Scientist: An exposed isoleucine stands out at this site, in a loop beside an aspartate and a valine. The target is an HMA domain-containing protein from Flavobacteriaceae, and the design is a 69-residue minibinder.

Target: MEQLQTITFGVQGNCGMCKSTIEKSVNSVNGVSNSVWESEKKEIEISFNASKTNETAIHNAIAASGYRTDIVPENEEAYKNLPGCCKYTK

Starting design: SEFFRRARRLHRAVERWKREGSLREAIRVLREFFAFLARQKNPRHRRIGERFARSVLRELERDIRRRNQ

Computed backbone of the complex, before any changes:
Amino acid sequence: MEQLQTITFGVQGNCGMCKSTIEKSVNSVNGVSNSVWESEKKEIEISFNASKTNETAIHNAIAASGYRTDIVPENEEAYKNLPGCCKYTK
Amino acid sequence: SEFFRRARRLHRAVERWKREGSLREAIRVLREFFAFLARQKNPRHRRIGERFARSVLRELERDIRRRNQ
């Protein structure tokens, strides 16, 4: 039986390109069904199957793409490779 | 902020556990993080931290069960 959960946490980011990258990173995690990052609040809402993935894996995926979460700092190399418009204030 | 520092400490302990098998350290840091959350007055930090900590706890419990089989 699927164990669907919805979580929300903060993710830094500036623009629509950030939104696309953040959401693609999360949606690529096996077990995630949907994610929506809201630029005004700088928060992401994620729906996922807890039997297939977990919150830690989701935080890691976002951080690996160069974006800082409430829990996990960005991968520095990935951050440096972001387009200039996506380089949020650290 | 103290919340971010402590959350990052737990995250690093989990990463070390997954890489090197340091289960006892991960459990210790998790217990310390739960104790910190009990003192946390910021409701957003408490909610986010508790959810993250419980996710870590579930992963550790599954690993312990596998080792006992």

How do they meet?

Colleague: All the structures and binding outcomes here are computed, and none is measured. That isoleucine, target I71, lies between the binder's first and third helices, touching A7 and F52. The first helix also reaches target N60, and the third reaches target E43 and N54 to H59. Each round is compared with the parent sequence, the best design so far.

Scientist: The opening round makes K18M and F52Y. Binder K18 grazes target T56, while F52 rests against target E55, H59 and I71. What happens?

Colleague: Computed binding goes up, and both replacements stay. M18 meets target N54, Y52 keeps E55 and I71, and binder H11 and V14 settle against target T56. Binder R51 also forms a salt bridge with target E55. Closer packing may explain the gain, though neither replacement can claim it alone.

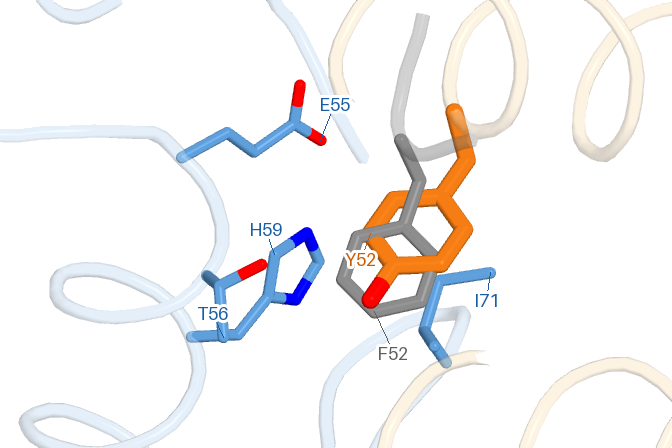
F52Y beside target E55, T56, H59 and I71, with the old side chain gray, the new one orange and target residues blue. Only one of the repeated predictions is pictured each time, with dashes for its possible hydrogen bonds; the discussion ignores those that don't recur across predictions.

Scientist: What about H11T? This first-helix histidine touches target T56, I71 and V72 and hydrogen-bonds to N60.

Colleague: The predicted effect is strongly negative, with no reliable placement of the binder. Threonine is probably too short to span the target's helix and loop as the ring does.

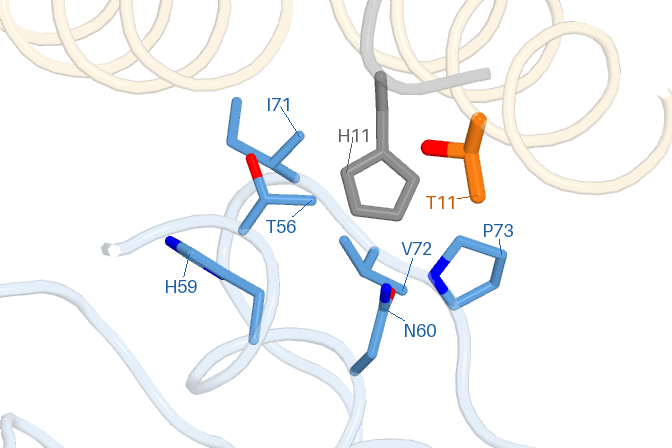
H11T with target T56, N60, I71 and V72.

Scientist: On the third helix, binder E59 leans on target N54. How does E59N fare?

Colleague: Computed binding goes down sharply, and the docking becomes uncertain. Asparagine is shorter and less favorable in a helix, so lost reach or a weaker helix could be responsible.

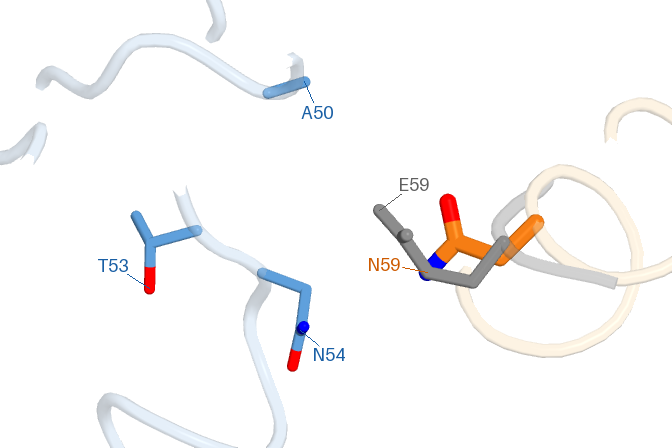
E59N near target A50, T53 and N54.

Scientist: Next come H11M and M18N. H11 again starts against target T56, N60, I71 and V72, and M18 against N54.

Colleague: The predicted effect is large and negative, leaving no dependable complex. Methionine lacks histidine's flat shape and polar nitrogens, which may matter, but M18N could also contribute.

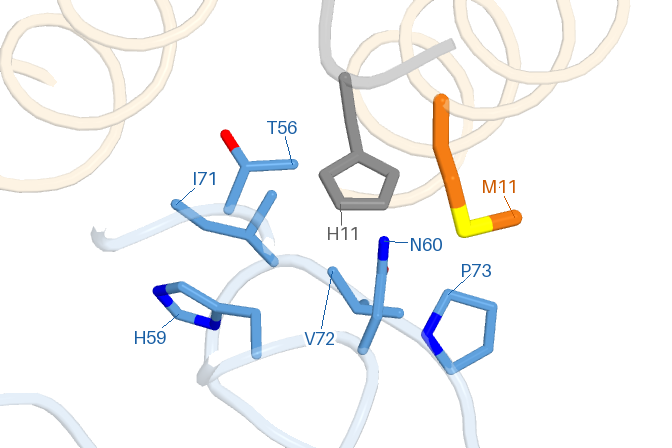
H11M among target T56, H59, N60, I71 and V72.

Scientist: And F4M with R44K? Binder F4 lies against target D70, while R44 has no lasting contact in this parent sequence.

Colleague: Computed binding goes down a long way, and no clear arrangement emerges. Both replacements look mild, and the contacts don't explain the drop.

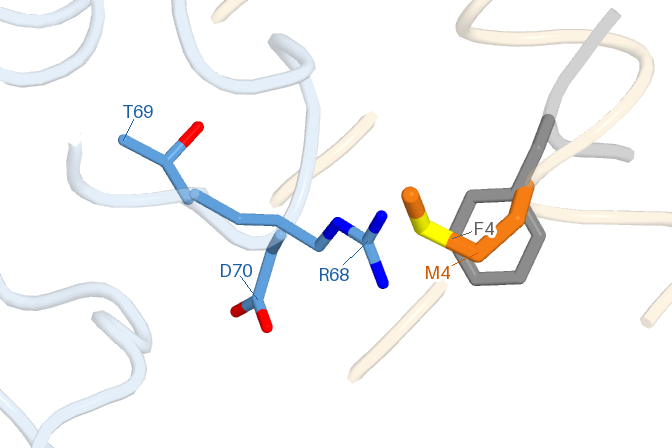
F4M beside target R68, T69 and D70.

Scientist: This round pairs V14N with E59Q. Binder V14 touches target T56, and E59 touches N54.

Colleague: Computed binding is about level, so the parent sequence stands. N14 hydrogen-bonds to target T56, Q59 still meets N54, and binder R62 picks up target A50. Glutamine keeps glutamate's length, suggesting that reach matters more than charge there, though the two replacements could offset each other.

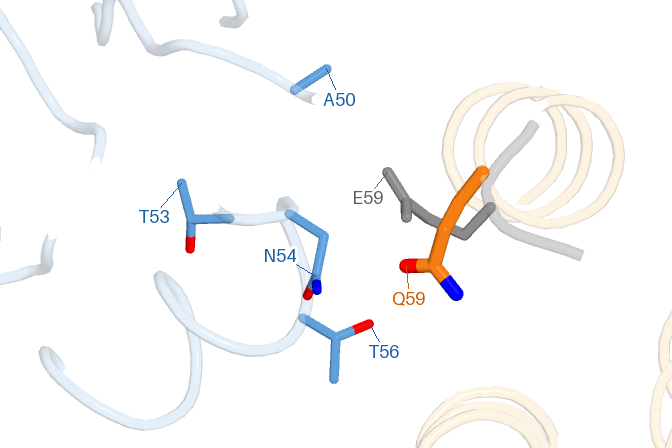
E59Q with target A50, T53, N54 and T56.

Scientist: What if V14, still against target T56, undergoes V14T alone?

Colleague: The predicted effect is negative. T14 holds no consistent contact, although binder Y52 gains target H59. Position 14 seems to benefit from engaging T56, as valine and asparagine both do.

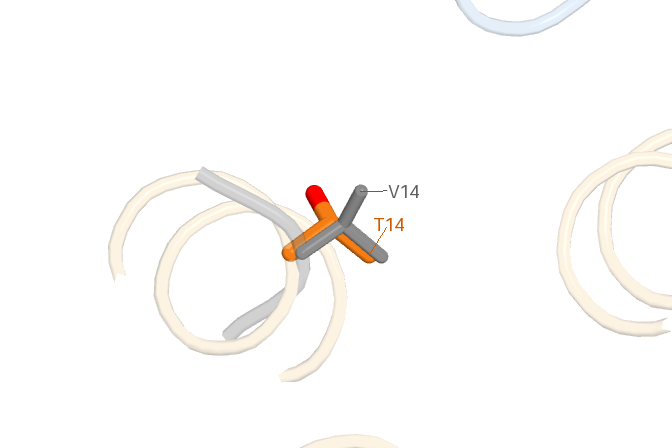
V14T with the old binder overlaid on the new pose, and no target residue near enough to draw.

Scientist: Then Y52P, where the tyrosine covers target E55 and I71?

Colleague: Down goes computed binding, steeply, with no trustworthy pose. Proline removes the ring and a backbone hydrogen-bond donor, so it probably disrupts both the contact and the third helix.

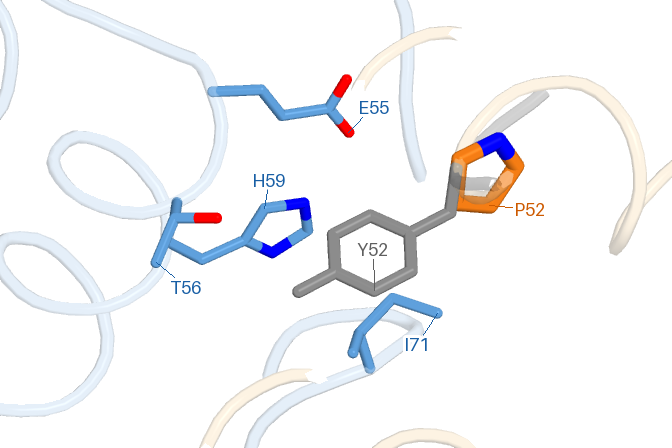
Y52P with target E55, T56, H59 and I71.

Scientist: Back on the first helix, F4 rests on target D70. What does F4R do?

Colleague: Computed binding goes up, and R4 joins the parent sequence. Oddly, it sits near target R68, a like charge. Binder F3, I48 and R51 gain target I71, F9 and I7, respectively, while H11 and V14 leave T56 and H11 loses its bond to N60. The benefit may come from that reseating, since R4's own contact doesn't explain it.

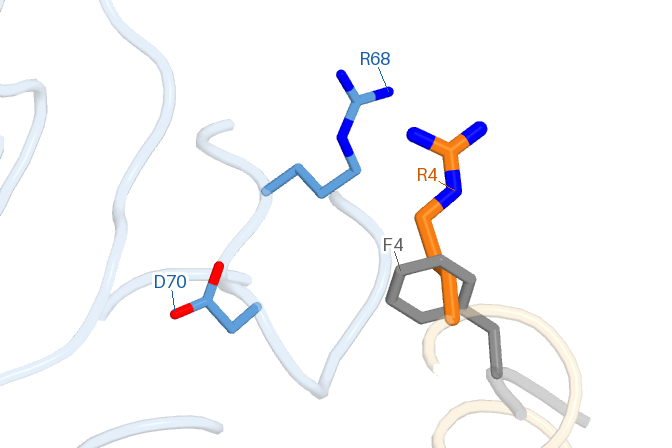
F4R beside target R68 and D70.

Scientist: Now F3K, I48Y, R51Q and Y52T together. F3 touches target I71, I48 touches F9 and D70, R51 touches I7, and Y52 spans E55, T56, H59 and I71.

Colleague: The predicted effect is heavily negative, and the binder finds no convincing position. Stripping aromatic rings from around target I71 is a plausible cause, but the replacements can't be separated.

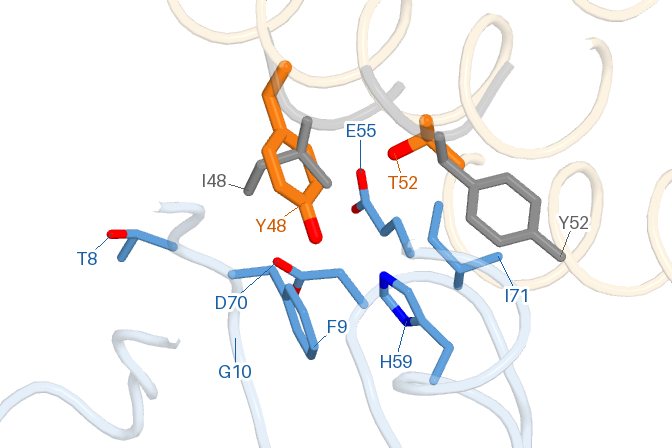
Y52T and I48Y with target F9, E55, H59, D70 and I71.

Scientist: Binder R4 is close to target R68. What comes of R4D?

Colleague: Computed binding goes down. D4 forms no stable pairing with R68. Binder H11 and E15 gain hydrogen bonds to target N60, and Y52 to T56, but F3 leaves target I71 and E59 loses a bond to N54. Aspartate may be too short, or be repelled by target D70.

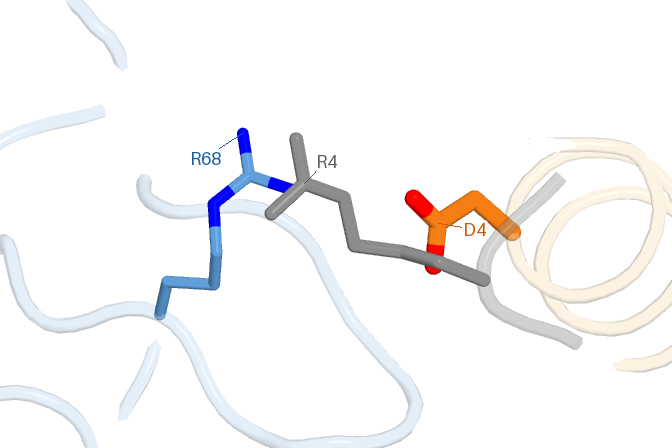
R4D near target R68.

Scientist: Take H11Y, I48V, Y52F and E61V. H11 now touches target V72 and P73, I48 touches F9 and D70, and Y52 covers E55, T56, H59 and I71. E61 makes no regular contact.

Colleague: The predicted effect is very negative, with the complex poorly defined. Tyrosine might crowd position 11 while valine underfills position 48, but no single cause is isolated.

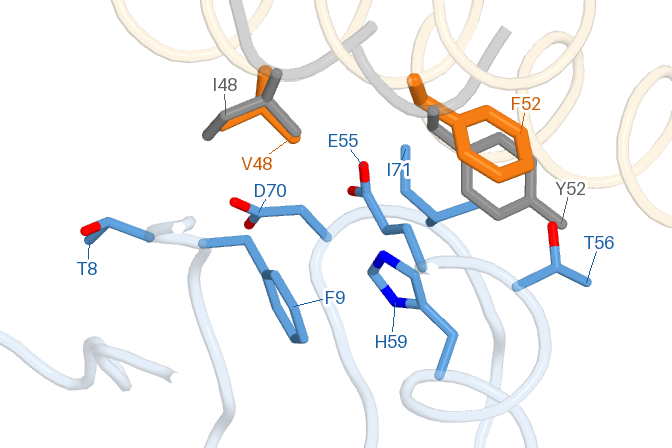
Y52F and I48V with target F9, E55, H59, D70 and I71.

Scientist: How about A7L, R8Q, Y52F and E59M? A7 meets target I71, and R8 lies on P73 near R68. Y52 has the same partners, and E59 packs against and hydrogen-bonds to target N54.

Colleague: Computed binding goes down, and the binder shifts. L7 keeps target I71, Q8 bonds to its backbone, M59 keeps N54, and F52 retains only E55 and I71. Binder H11 gains contacts, but I48 leaves target F9 and R44 loses a salt bridge to target E43. Leucine's bulk or the missing tyrosine hydroxyl could be behind the shift.

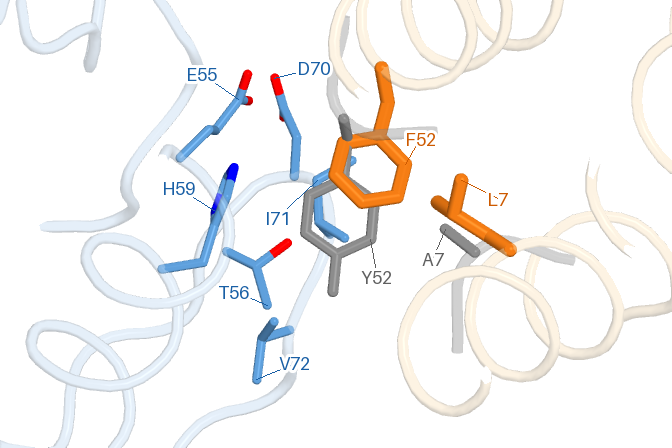
Y52F and A7L with target E55, T56, H59 and I71.

Scientist: And A7V by itself, at that contact with target I71?

Colleague: The predicted effect is roughly neutral, and the parent sequence keeps alanine. V7 still touches I71. Binder H11 and E15 bond to target N60 and V14 regains T56, while contacts with target E43 and F9 disappear, along with F3's on I71. The gains and losses seem to cancel.

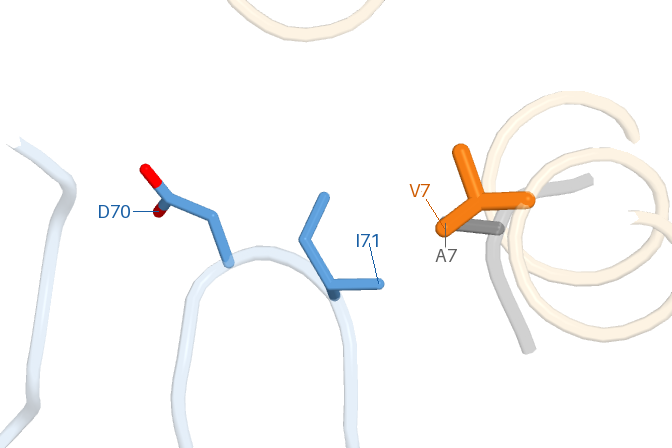
A7V beside target D70 and I71.

Scientist: Binder I48 sits against target F9 and D70. What about I48F?

Colleague: Computed binding goes down drastically, with no credible docking. The space between the target's strand and loop is probably too tight for a rigid ring.

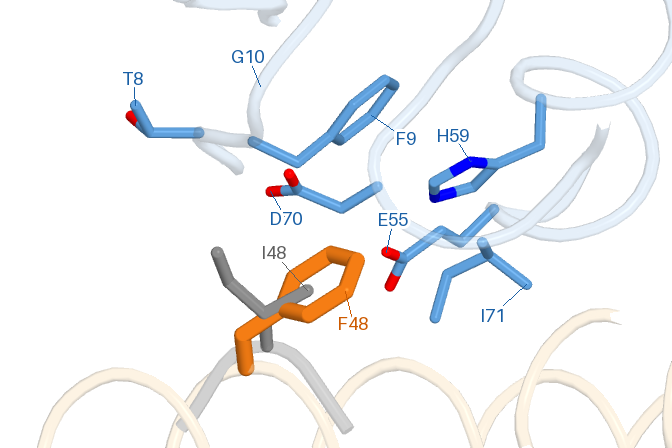
I48F with target T8, F9, G10, D70 and I71.

Scientist: Consider R8E, H11Y, Y52F and E59K. R8 is by target R68 and P73, H11 on V72 and P73, Y52 across E55, T56, H59 and I71, and E59 on N54.

Colleague: A large negative effect is predicted, and the pose is unresolved. H11Y and Y52F have lost together before, which makes them suspects, but either charge reversal could also hurt.

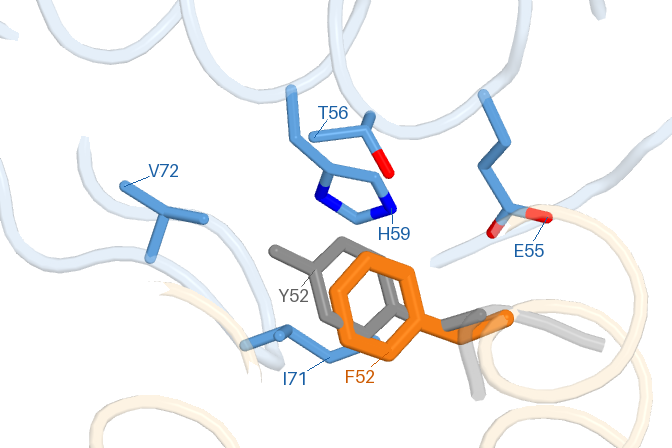
Y52F with target E55, T56, H59, I71 and V72.

Scientist: What of R8A, R12Y, E15M and E59M? R8 lies on target P73 near R68, and E59 bonds to N54. R12 and E15, both on the first helix, have no persistent partners.

Colleague: Computed binding goes up greatly, and all four are carried forward. A8's backbone hydrogen-bonds to that of target I71. Y12 lies on target V72, M15 on T56 and N60, and M59 on N54. Binder H11 gains target T56, N60 and I71, though F3 leaves I71 and binder S55 loses a bond to target E55's backbone. Removing a repulsion and adding uncharged surface probably seat the first helix more closely, but the credit belongs to the group.

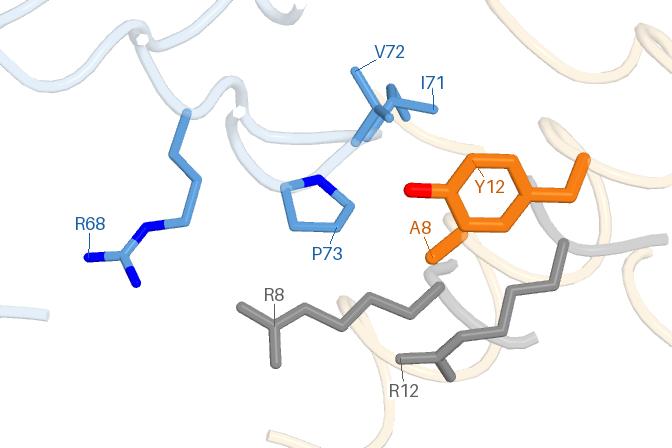
R8A and R12Y with target R68, I71, V72 and P73.

Scientist: Then A7S with V56Y? Binder A7 touches target I71, and binder V56 only brushes target T56.

Colleague: The predicted effect is severely negative, with no well-defined complex. Serine puts a hydroxyl against a nonpolar side chain, and tyrosine may not fit at 56. Either could be the cause.

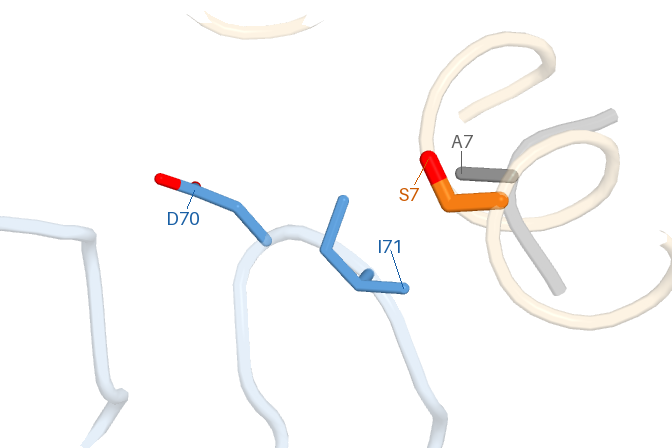
A7S beside target D70 and I71.

Scientist: Which design comes out best overall?

Colleague: The one carrying F4R, R8A, R12Y, E15M, K18M, F52Y and E59M. Its computed binding is far above the start, and its interface is predicted with confidence.

Its sequence: SEFRRRAARLHYAVMRWMREGSLREAIRVLREFFAFLARQKNPRHRRIGERYARSVLRMLERDIRRRNQ

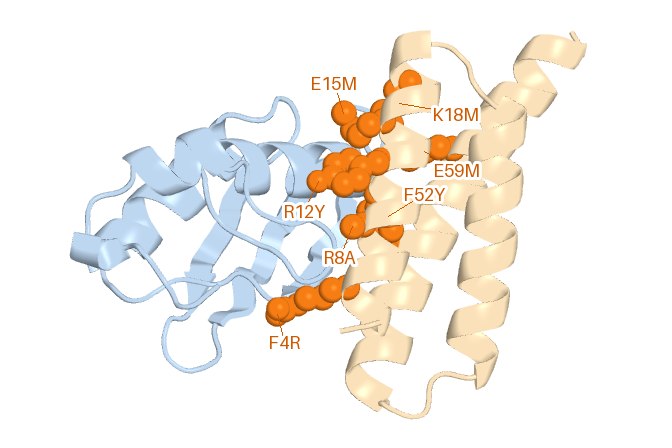
The final complex, with the target pale blue, the binder pale orange and side chains that differ from the start as orange spheres.

Scientist: So what does this target want from a binder?

Colleague: The predictions favor surrounding target I71 with a small nonpolar residue at binder position 7, histidine at 11 and tyrosine at 52, the rings also reaching target T56 and H59. They favor isoleucine at 48 against target D70, and arginine at 4 for unclear reasons. In the best design, binder R44 pairs with target E43 and D70, and a long side chain at 59 reaches target N54. Alanine at 8, tyrosine at 12 and methionine at 15 are favored as a set with M59, while V14 and M18 help cover target T56.

The predictions argue against replacing H11, and against a bulky ring at 48, proline at 52, asparagine at 59, threonine at 14 or aspartate at 4. Polar replacements facing target I71 also look risky, though that evidence comes only from combinations.